# Designing a nanobody against a GCN5-related N-acetyltransferase

The target is a GCN5-related N-acetyltransferase from Isoptericola, possibly one domain of a larger protein.

Target sequence: MTGFPDYDVVRDDANGRYEARVRGRGPDAGRVIGMLRFREADGVVVMPSTVTDPAFRGHGVAASLTRAALDDARAAGLRVRPDCWYVDEWIDAHPEYADLRASAGGA

Starting nanobody: EVQLVESGGGLVQAGGSLRLSCAASGFTSSDYYMYWYRQAPGKEREWVAAIDSGGSTYYADSVKGRFTISRDNSKNTVYLQMNSLKPEDTAVYYCNVQDWGGITEAASYWGQGTQVTVSS

Predicted complex (target, then binder):
């Protein structure tokens, strides 16, 4: 296991994704190590996938991506459809985000 | 299987140019990033350049203005045009493909590398 690098979460509106991109000059600099995809439709942000590089698991990358995406959705007044199981479980585990769900209704 | 075939390395005088190629095959998606890295003897691997699935390019500060990454999507080939080469550019250059098309995990593949030697 290599040391844990510093990274930024960068939003790319044109391609509908958030990227975790390694900073600095180390052996992994410039590399994308995590990605959360989204699309917006009818006042809802659909989040169909969250993917990490297996070599960088266990260091909170997916959590950082999810938090950034949910905070942005709240700031934009949008609800979230977490089609990705990771984001779905994240919202369950963090009740402060529960109000964002674009629920499938009263089921 | 993803396979990477690198070519174009060699011995060149300082101030010269080389063009590296990395032909990639076996991809099942169009959502992949391609990278060039290099490693000089006794040093850690260093990122050089990247091109994302949308065609955006990124460069390490040490090579900006001298190196150009490009790709030919019809051939799944990435190029690194290296101009104004310096002895400090001497290294094994590696092609890396990062496939983001998977559902649960990104996949990463490395070539075997090609030696670039810049003599003064």
């Amino acid at each position: 296991m290599t040391g844990f690098p510093d990274y930024d979460v960068v939003r790319d509106d044109a391609n509908g994704r958030y990227e975790a991109r390694v900073r600095g000059r180390g052996p992994d600099a410039g590399r994308v190590i995590g990605m959360l995809r989204f699309r917006e439709a009818d006042g809802v942000v659909v989040m169909p996938s969250t993917v990490t590089d297996p070599a960088f698991r266990g260091h909170g990358v997916a959590a950082s991506l999810t938090r950034a995406a949910l905070d942005d959705a709240r700031a934009a007044g949008l609800r979230v459809r977490p089609d990705c199981w990771y984001v779905d479980e994240w919202i369950d585990a963090h009740p402060e985000y529960a109000d964002l769900r674009a629920s499938a209704g009263g089921a | 299987e993803v396979q990477l075939v690198e070519s174009g390395g060699g011995l060149v005088q300082a101030g010269g140019s080389l063009r590296l190629s990395c032909a990639a095959s076996g991809f099942t998606s169009s959502d992949y990033y391609m990278y060039w890295y290099r490693q000089a003897p006794g040093k850690e691997r260093e990122w050089v350049a990247a091109i994302d699935s949308g065609g955006s390019t990124y460069y390490a500060d040490s090579v900006k203005g001298r190196f150009t990454i490009s790709r030919d999507n019809s051939k799944n080939t990435v190029y690194l045009q290296m101009n104004s080469l310096k002895p400090e550019d001497t290294a094994v250059y590696y092609c890396n493909v990062q496939d983001w098309g998977g559902i649960t995990e990104a996949a990463s593949y490395w070539g075997q590398g090609t030696q670039v030697t810049v003599s003064s």

The site includes the target's strand residues R17, E19, R21, M35, R37 and T50 to T52, the loop from G26 to V32, and loop residues D53, P54 and R57. Numbering runs sequentially along each chain, without an antibody scheme.

All structures and outcomes here are computed, not measured. Every mutation is in the binder, and each mutant is built from and compared with the best design so far, the incumbent.

## 1. W100V

In CDR3, W100 packs against target V32 to M35, V51 and T52, and its backbone hydrogen-bonds to R37. Is the mutant's predicted binding stronger or weaker?

Result: Much weaker, with no reliable binding pose. Valine is probably too short to cover this largely hydrophobic patch.

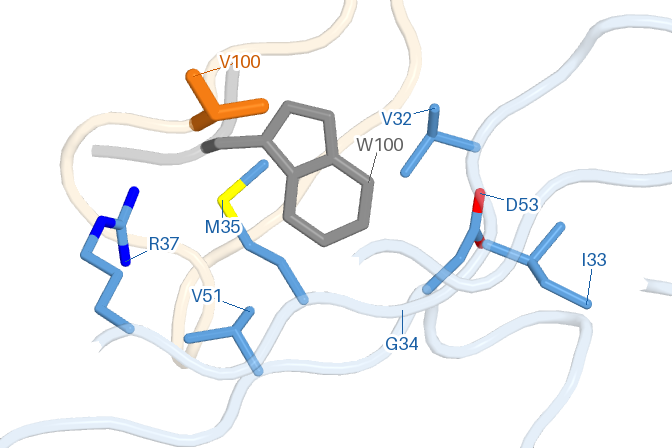
W100V on the incumbent's pose near target V32, M35 and V51, with the old side chain gray, the new one orange and the target blue. Each close-up shows one of several predicted models, with close polar atoms joined by dashes; the discussion ignores those that don't recur across predictions.

## 2. Y33D + Y35F + Q98A + S108R

In CDR1, Y33 hydrogen-bonds to target R17 and E19, while Y35 lies against R31 and bonds to the V32 backbone. In CDR3, Q98 bonds to that backbone and D53, and S108 to R31. Should this mutant be considered a predicted gain of binding?

Result: No, it loses heavily, and the model cannot place it with confidence. Lost hydrogen bonds or an arginine facing target R31 could be responsible, but the effects cannot be separated.

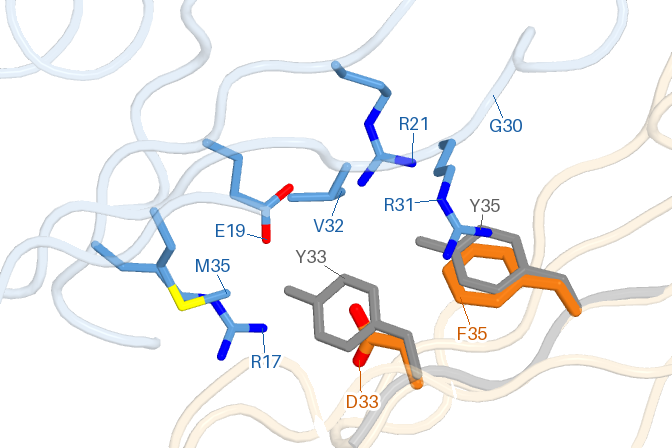
Y33D and Y35F on the incumbent's pose, near target R17, E19, R31 and V32.

## 3. Y33H + Y58T + Q98Y + A106I

Y33 and Q98 make the bonds just described. Y58 in CDR2 rests on target R21, and A106 in CDR3 pairs backbone to backbone with T52. Do these mutations reduce predicted affinity?

Result: Yes, sharply, and no dependable pose emerges. Shrinking two aromatic residues while enlarging two others may spoil the fit, though no single mutation can be blamed.

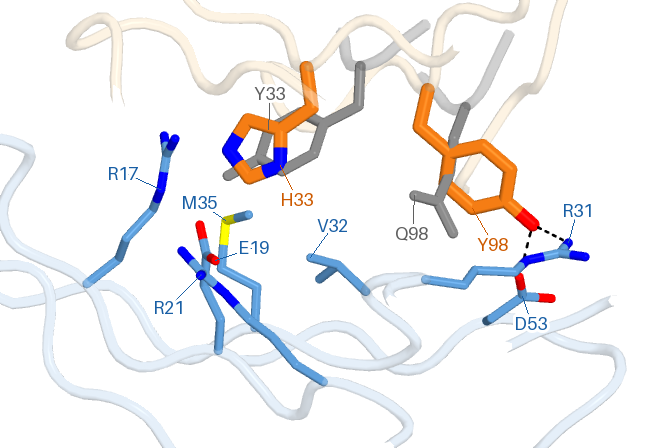
Y33H and Q98Y near target R17, E19, V32 and D53.

## 4. W100F

W100 covers the target patch around V32, M35 and V51. Is the mutant predicted to bind better than, worse than or the same as the incumbent?

Result: Better, and W100F is carried forward. F100 keeps target V32, G34, M35, V51 and the backbone bond to R37, but releases I33 and T52. Binder T104 gains backbone pairing with T52, and binder D52 a salt bridge to R17. The smaller ring may let CDR3 settle against the strand while still covering a patch that valine cannot.

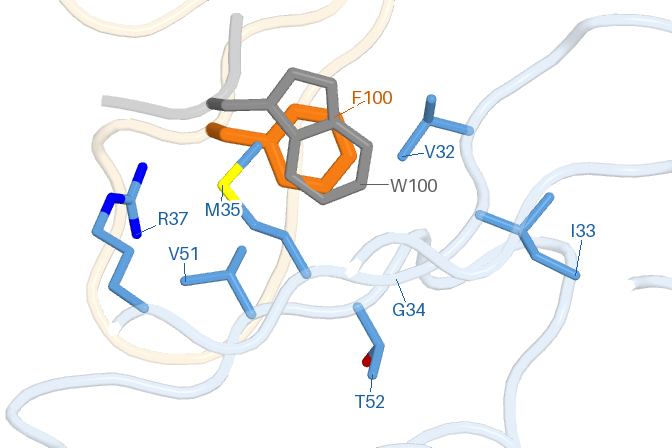
W100F beside target V32, G34, M35 and V51.

## 5. Y33M

Y33 hydrogen-bonds to target R17 and E19 and packs on V32 and M35. True or false: this mutation is expected to cost some binding.

Result: True, predicted binding falls. M33 retains only the V32 contact. Methionine offers hydrophobic bulk but no hydroxyl, and this mixed surface seems to reward both.

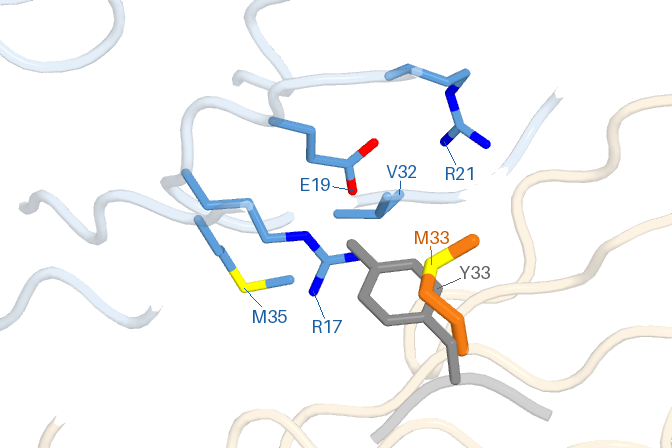
Y33M near target R17, E19, V32 and M35.

## 6. D31S + N96S + F100R + I103L

D31 in CDR1 forms a salt bridge with target R37. In CDR3, N96 hydrogen-bonds to R31, F100 covers the hydrophobic patch, and I103 grazes T50 and V51. Is modelled binding stronger or weaker?

Result: Far weaker, without a credible pose. Putting a charge on the hydrophobic patch is a plausible cause, but so is losing the salt bridge.

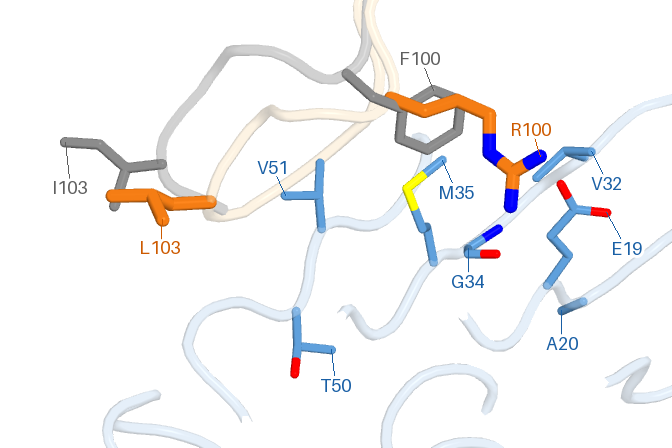
F100R and I103L on the incumbent's pose, near target V32, M35, T50 and V51.

## 7. D31R + Y35Q + G102L + S108R

D31 pairs with target R37, Y35 and S108 both engage R31, and G102 in CDR3 just brushes V51. Does this count as a predicted gain of binding?

Result: No, it is a large loss, and the pose is uncertain. Both new arginines replace partners of target arginines, so repulsion may contribute, although the other mutations could matter as much.

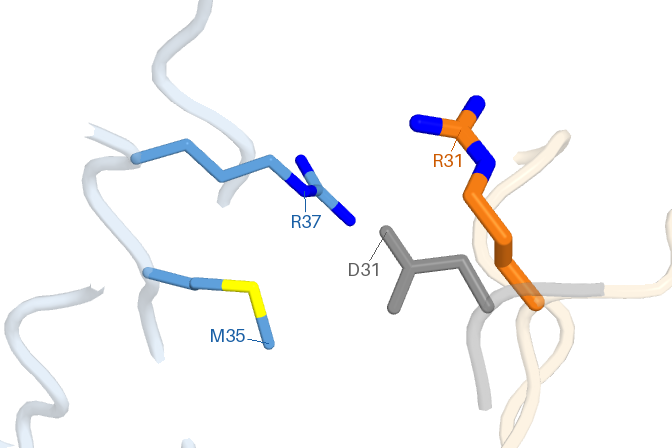
D31R on the incumbent's pose, near target M35 and R37.

## 8. D52E + S56V + N96H + G102V

In CDR2, D52 forms a salt bridge with target R17 while sitting near the acidic D12 and E19, and S56 has no consistent partner. N96 bonds to R31, and G102 skims V51. Does computed affinity drop?

Result: Yes, steeply, with no convincing complex. A longer acid at 52 or a branched residue replacing the loop glycine might fit poorly, but neither is tested alone.

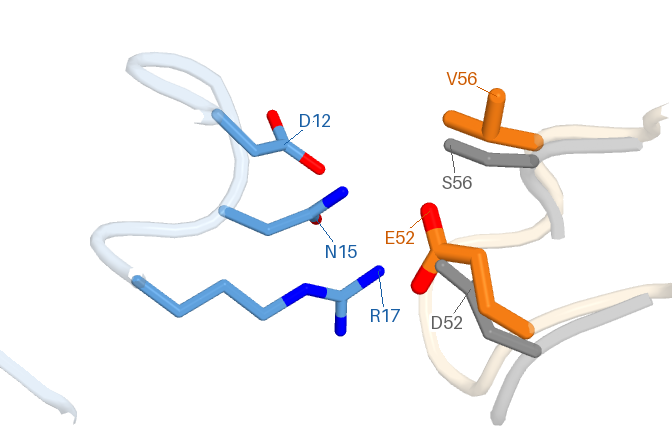
D52E and S56V on the incumbent's pose, near target D12, N15 and R17.

## 9. S56T

S56 makes no lasting contact with the target. Is predicted binding better, worse or the same?

Result: About the same, so the incumbent stays. T56 only brushes target N15, suggesting that there is room for the extra methyl group but little for it to do.

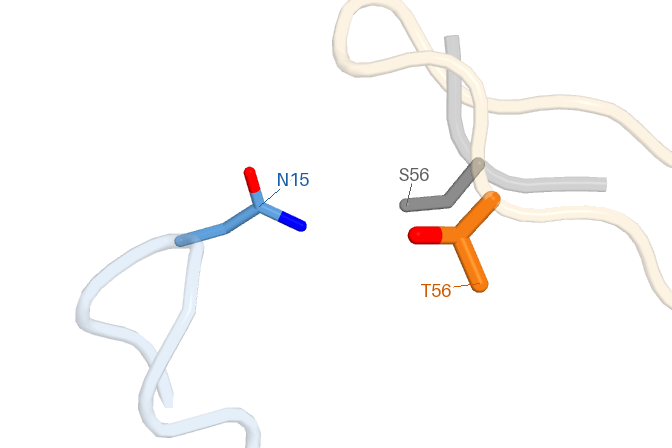
S56T beside target N15.

## 10. D31S + Y35F + D52W + E105R

D31 and D52 pair with target R37 and R17, Y35 bonds to the V32 backbone, and E105 in CDR3 rests on P54. True or false: the mutant is predicted to lose binding.

Result: True, by a wide margin, and it finds no reliable pose. Removing these acids probably suits the arginine-rich site poorly, though the lost tyrosine hydroxyl and added bulk confound that reading.

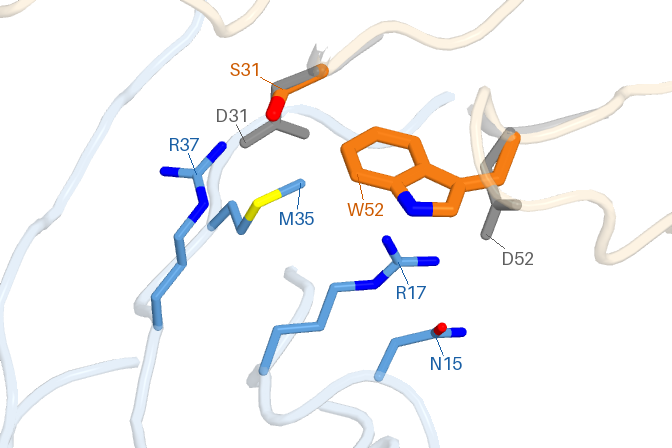
D52W and D31S on the incumbent's pose, near target R17 and R37.

## 11. D31S + Y33S + Y35W + G102K

In CDR1, D31 engages target R37, Y33 engages R17 and E19, and Y35 engages R31 and V32. G102 lightly touches V51. Should we expect stronger or weaker binding?

Result: Much weaker predicted binding, with no trustworthy placement. The earlier Y33M result makes the loss of Y33 a suspect, but its share is unknown.

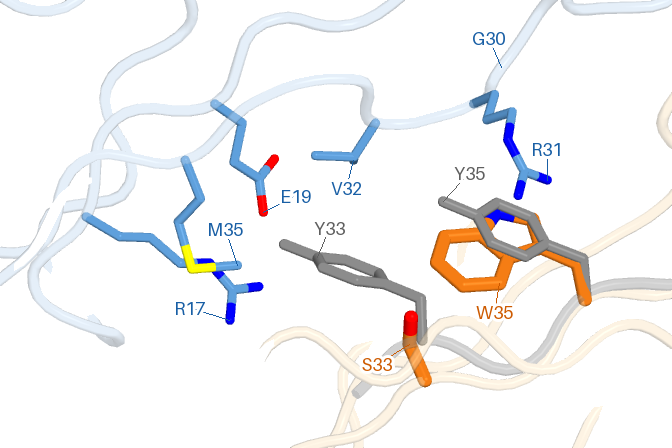
Y35W and Y33S on the incumbent's pose, near target R17, E19, R31 and V32.

## 12. Y35E

Y35 packs along target R31 and hydrogen-bonds to the V32 backbone. Is this a gain-of-binding mutant in the model?

Result: No, predicted binding falls drastically and the pose is unresolved. An acid beside an arginine looks attractive, but glutamate lacks the flat ring and cannot ordinarily donate a hydrogen bond. Those features appear to matter more here than opposite charge.

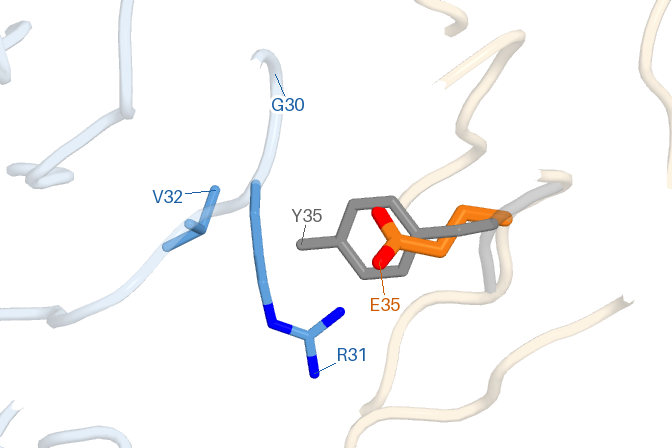
Y35E on the incumbent's pose, near target G30, R31 and V32.

## 13. E105F

E105 lies against target P54. Does the mutation lower predicted affinity?

Result: Yes, greatly. F105 packs on target I33, G34 and V51 to D53, but binder T104 and A106 lose their backbone pairing with T52, and F100 leaves G34. The new ring seems to win its contacts by pulling CDR3 out of position.

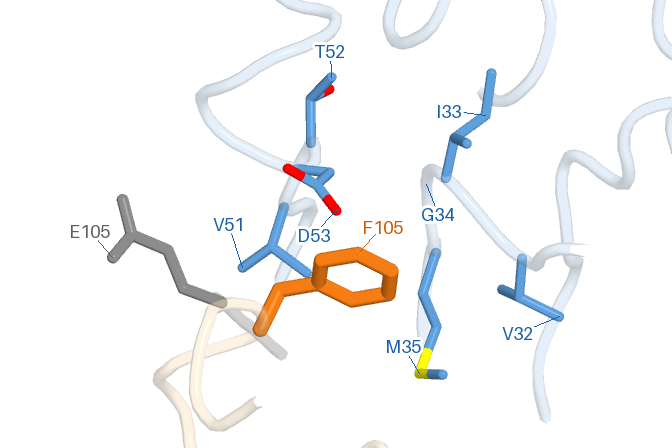
E105F near target I33, G34, V51 and T52, with the old binder laid onto the new pose.

## 14. Y58R

Y58 in CDR2 packs against target R21. Is the mutant predicted to be better, worse or the same?

Result: Better, and Y58R joins W100F in the incumbent. R58 still packs on target R21 despite their like charges, and adds a hydrogen bond to the G30 backbone. Arginines can stack, and the new bond plausibly outweighs any repulsion.

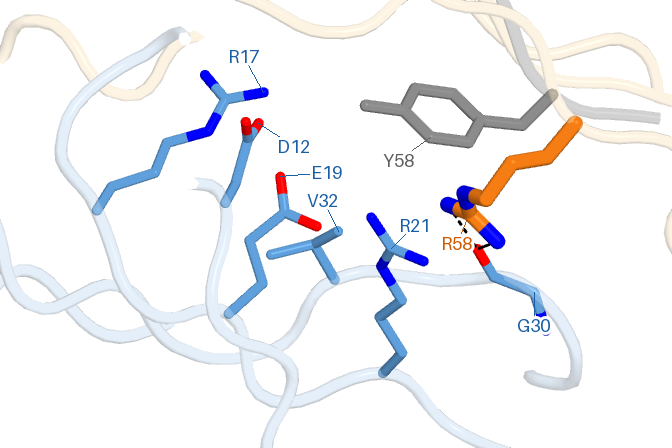
Y58R near target E19, R21 and G30.

## 15. D52N

D52 forms a salt bridge with target R17, close to D12 and E19. True or false: the mutation costs predicted binding.

Result: True, and the loss is large, leaving no dependable pose. Asparagine keeps roughly the same shape, so the charge seems useful here despite the neighbouring target acids.

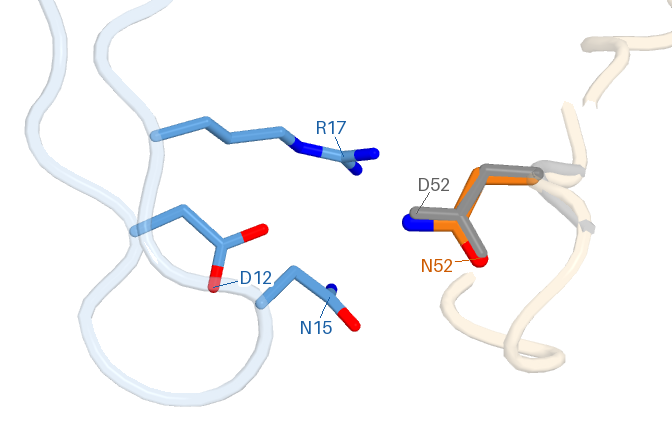
D52N on the incumbent's pose, near target D12, N15 and R17.

## 16. E105W

In the current incumbent, E105 touches target P54 and forms a salt bridge with R57. Is computed binding stronger or weaker?

Result: Weaker. W105 gives up those partners for target V32 to G34 and V51 to D53, while binder Y33 loses contact with R17 and M35. As with phenylalanine, an aromatic residue here appears to disturb useful contacts elsewhere.

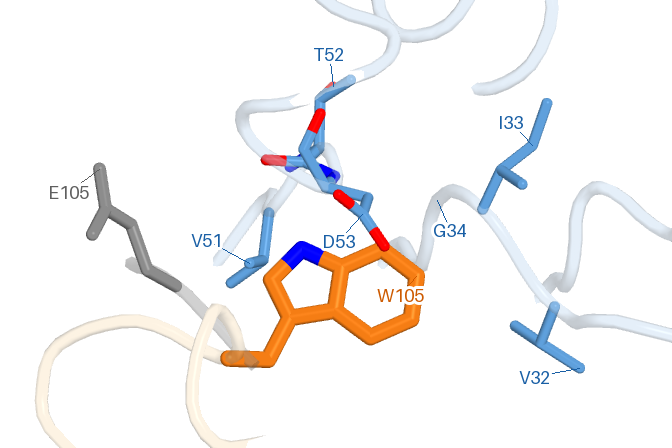
E105W near target V32, I33, V51 and T52, with the old binder laid onto the new pose.

## 17. A106S

A106 pairs with target T52 through their backbones. Is a gain of binding predicted?

Result: No, the change is about neutral and the incumbent stays. S106 preserves the pairing, which presumably works equally well with either small side chain.

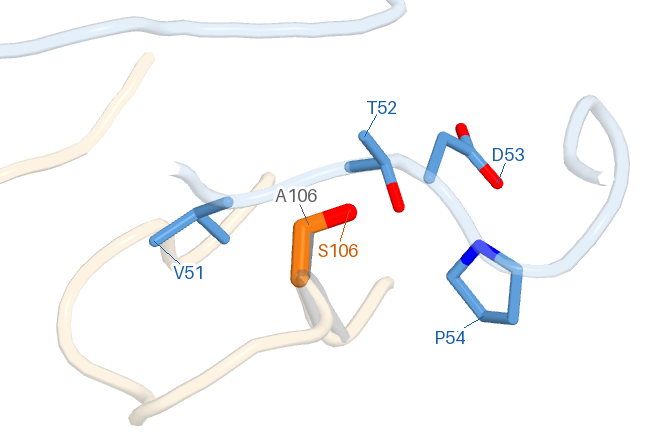
A106S beside target T52, D53 and P54.

## 18. S56D + N96L + I103E + A106S

S56 has no regular partner, N96 hydrogen-bonds to target R31, I103 grazes T50 and V51, and A106 pairs with T52. Do these mutations reduce predicted affinity?

Result: No, they raise it, and all are kept. L96 packs on target R31, E103 remains peripheral, S106 keeps its pairing, and D56 sits near the like-charged D12. Framework Y37 gains a bond to the target's A29 backbone. Meanwhile, binder D52 loses its bridge to R17, Y33 its packing on R17, and Q98 its bond to D53.

These mixed changes do not clearly explain the gain. A106S was neutral alone, and the others cannot be credited individually. The result also suggests that D52 may offer more than that particular salt bridge.

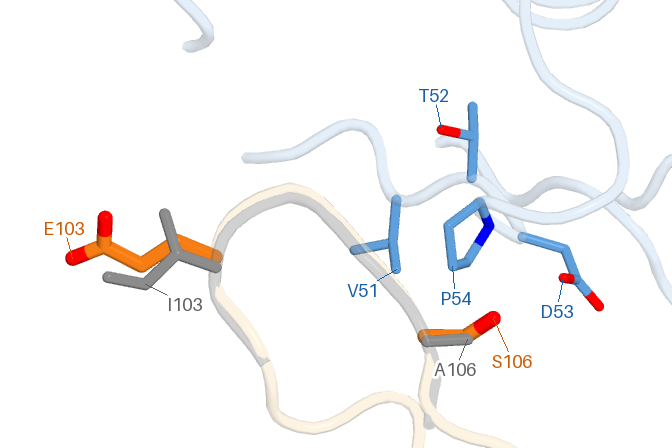
A106S and I103E near target V51, T52, D53 and P54.

## The best design

The best design carries S56D + Y58R + N96L + W100F + I103E + A106S. It has a confidently modelled interface and is predicted to bind far better than the starting nanobody.

Final sequence: EVQLVESGGGLVQAGGSLRLSCAASGFTSSDYYMYWYRQAPGKEREWVAAIDSGGDTRYADSVKGRFTISRDNSKNTVYLQMNSLKPEDTAVYYCLVQDFGGETESASYWGQGTQVTVSS

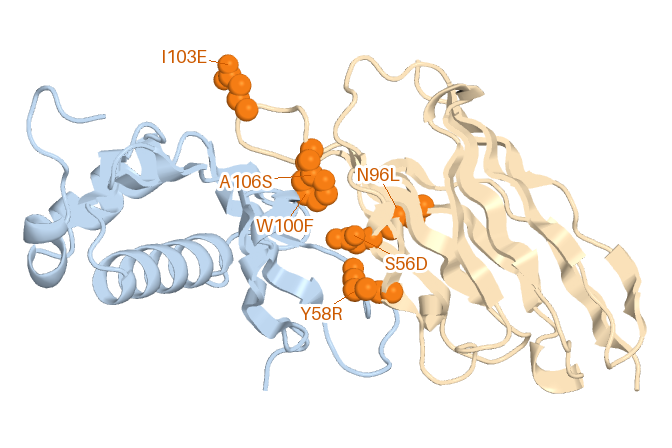
The final complex, with the target pale blue, the binder pale orange and the mutated side chains as orange spheres.

## What this target wants from a binder

The predictions favor an aromatic residue at binder position 100 over target V32, M35 and V51, with phenylalanine ahead of tryptophan. They favor tyrosines at 33 and 35, which combine packing with hydrogen bonds, and arginine at 58, reaching the target's G30 backbone. Aspartate is preferred to asparagine at 52, and glutamate at 105 pairs with target R57.

The final model also keeps D31 against target R17 and R37, L96 and S108 against R31, Q98 on the V32 backbone, and framework Y37, R45 and W47 along the P27 to G30 loop. These are not tested individually. Binder positions 104 and 106 pair with the target's T52 backbone, and 106 accepts alanine or serine.

The predictions disfavor valine at 100, methionine at 33, glutamate at 35 and aromatic residues at 105. They also argue against replacing several established contacts at once, or adding packing at the expense of the CDR3 backbone pairing.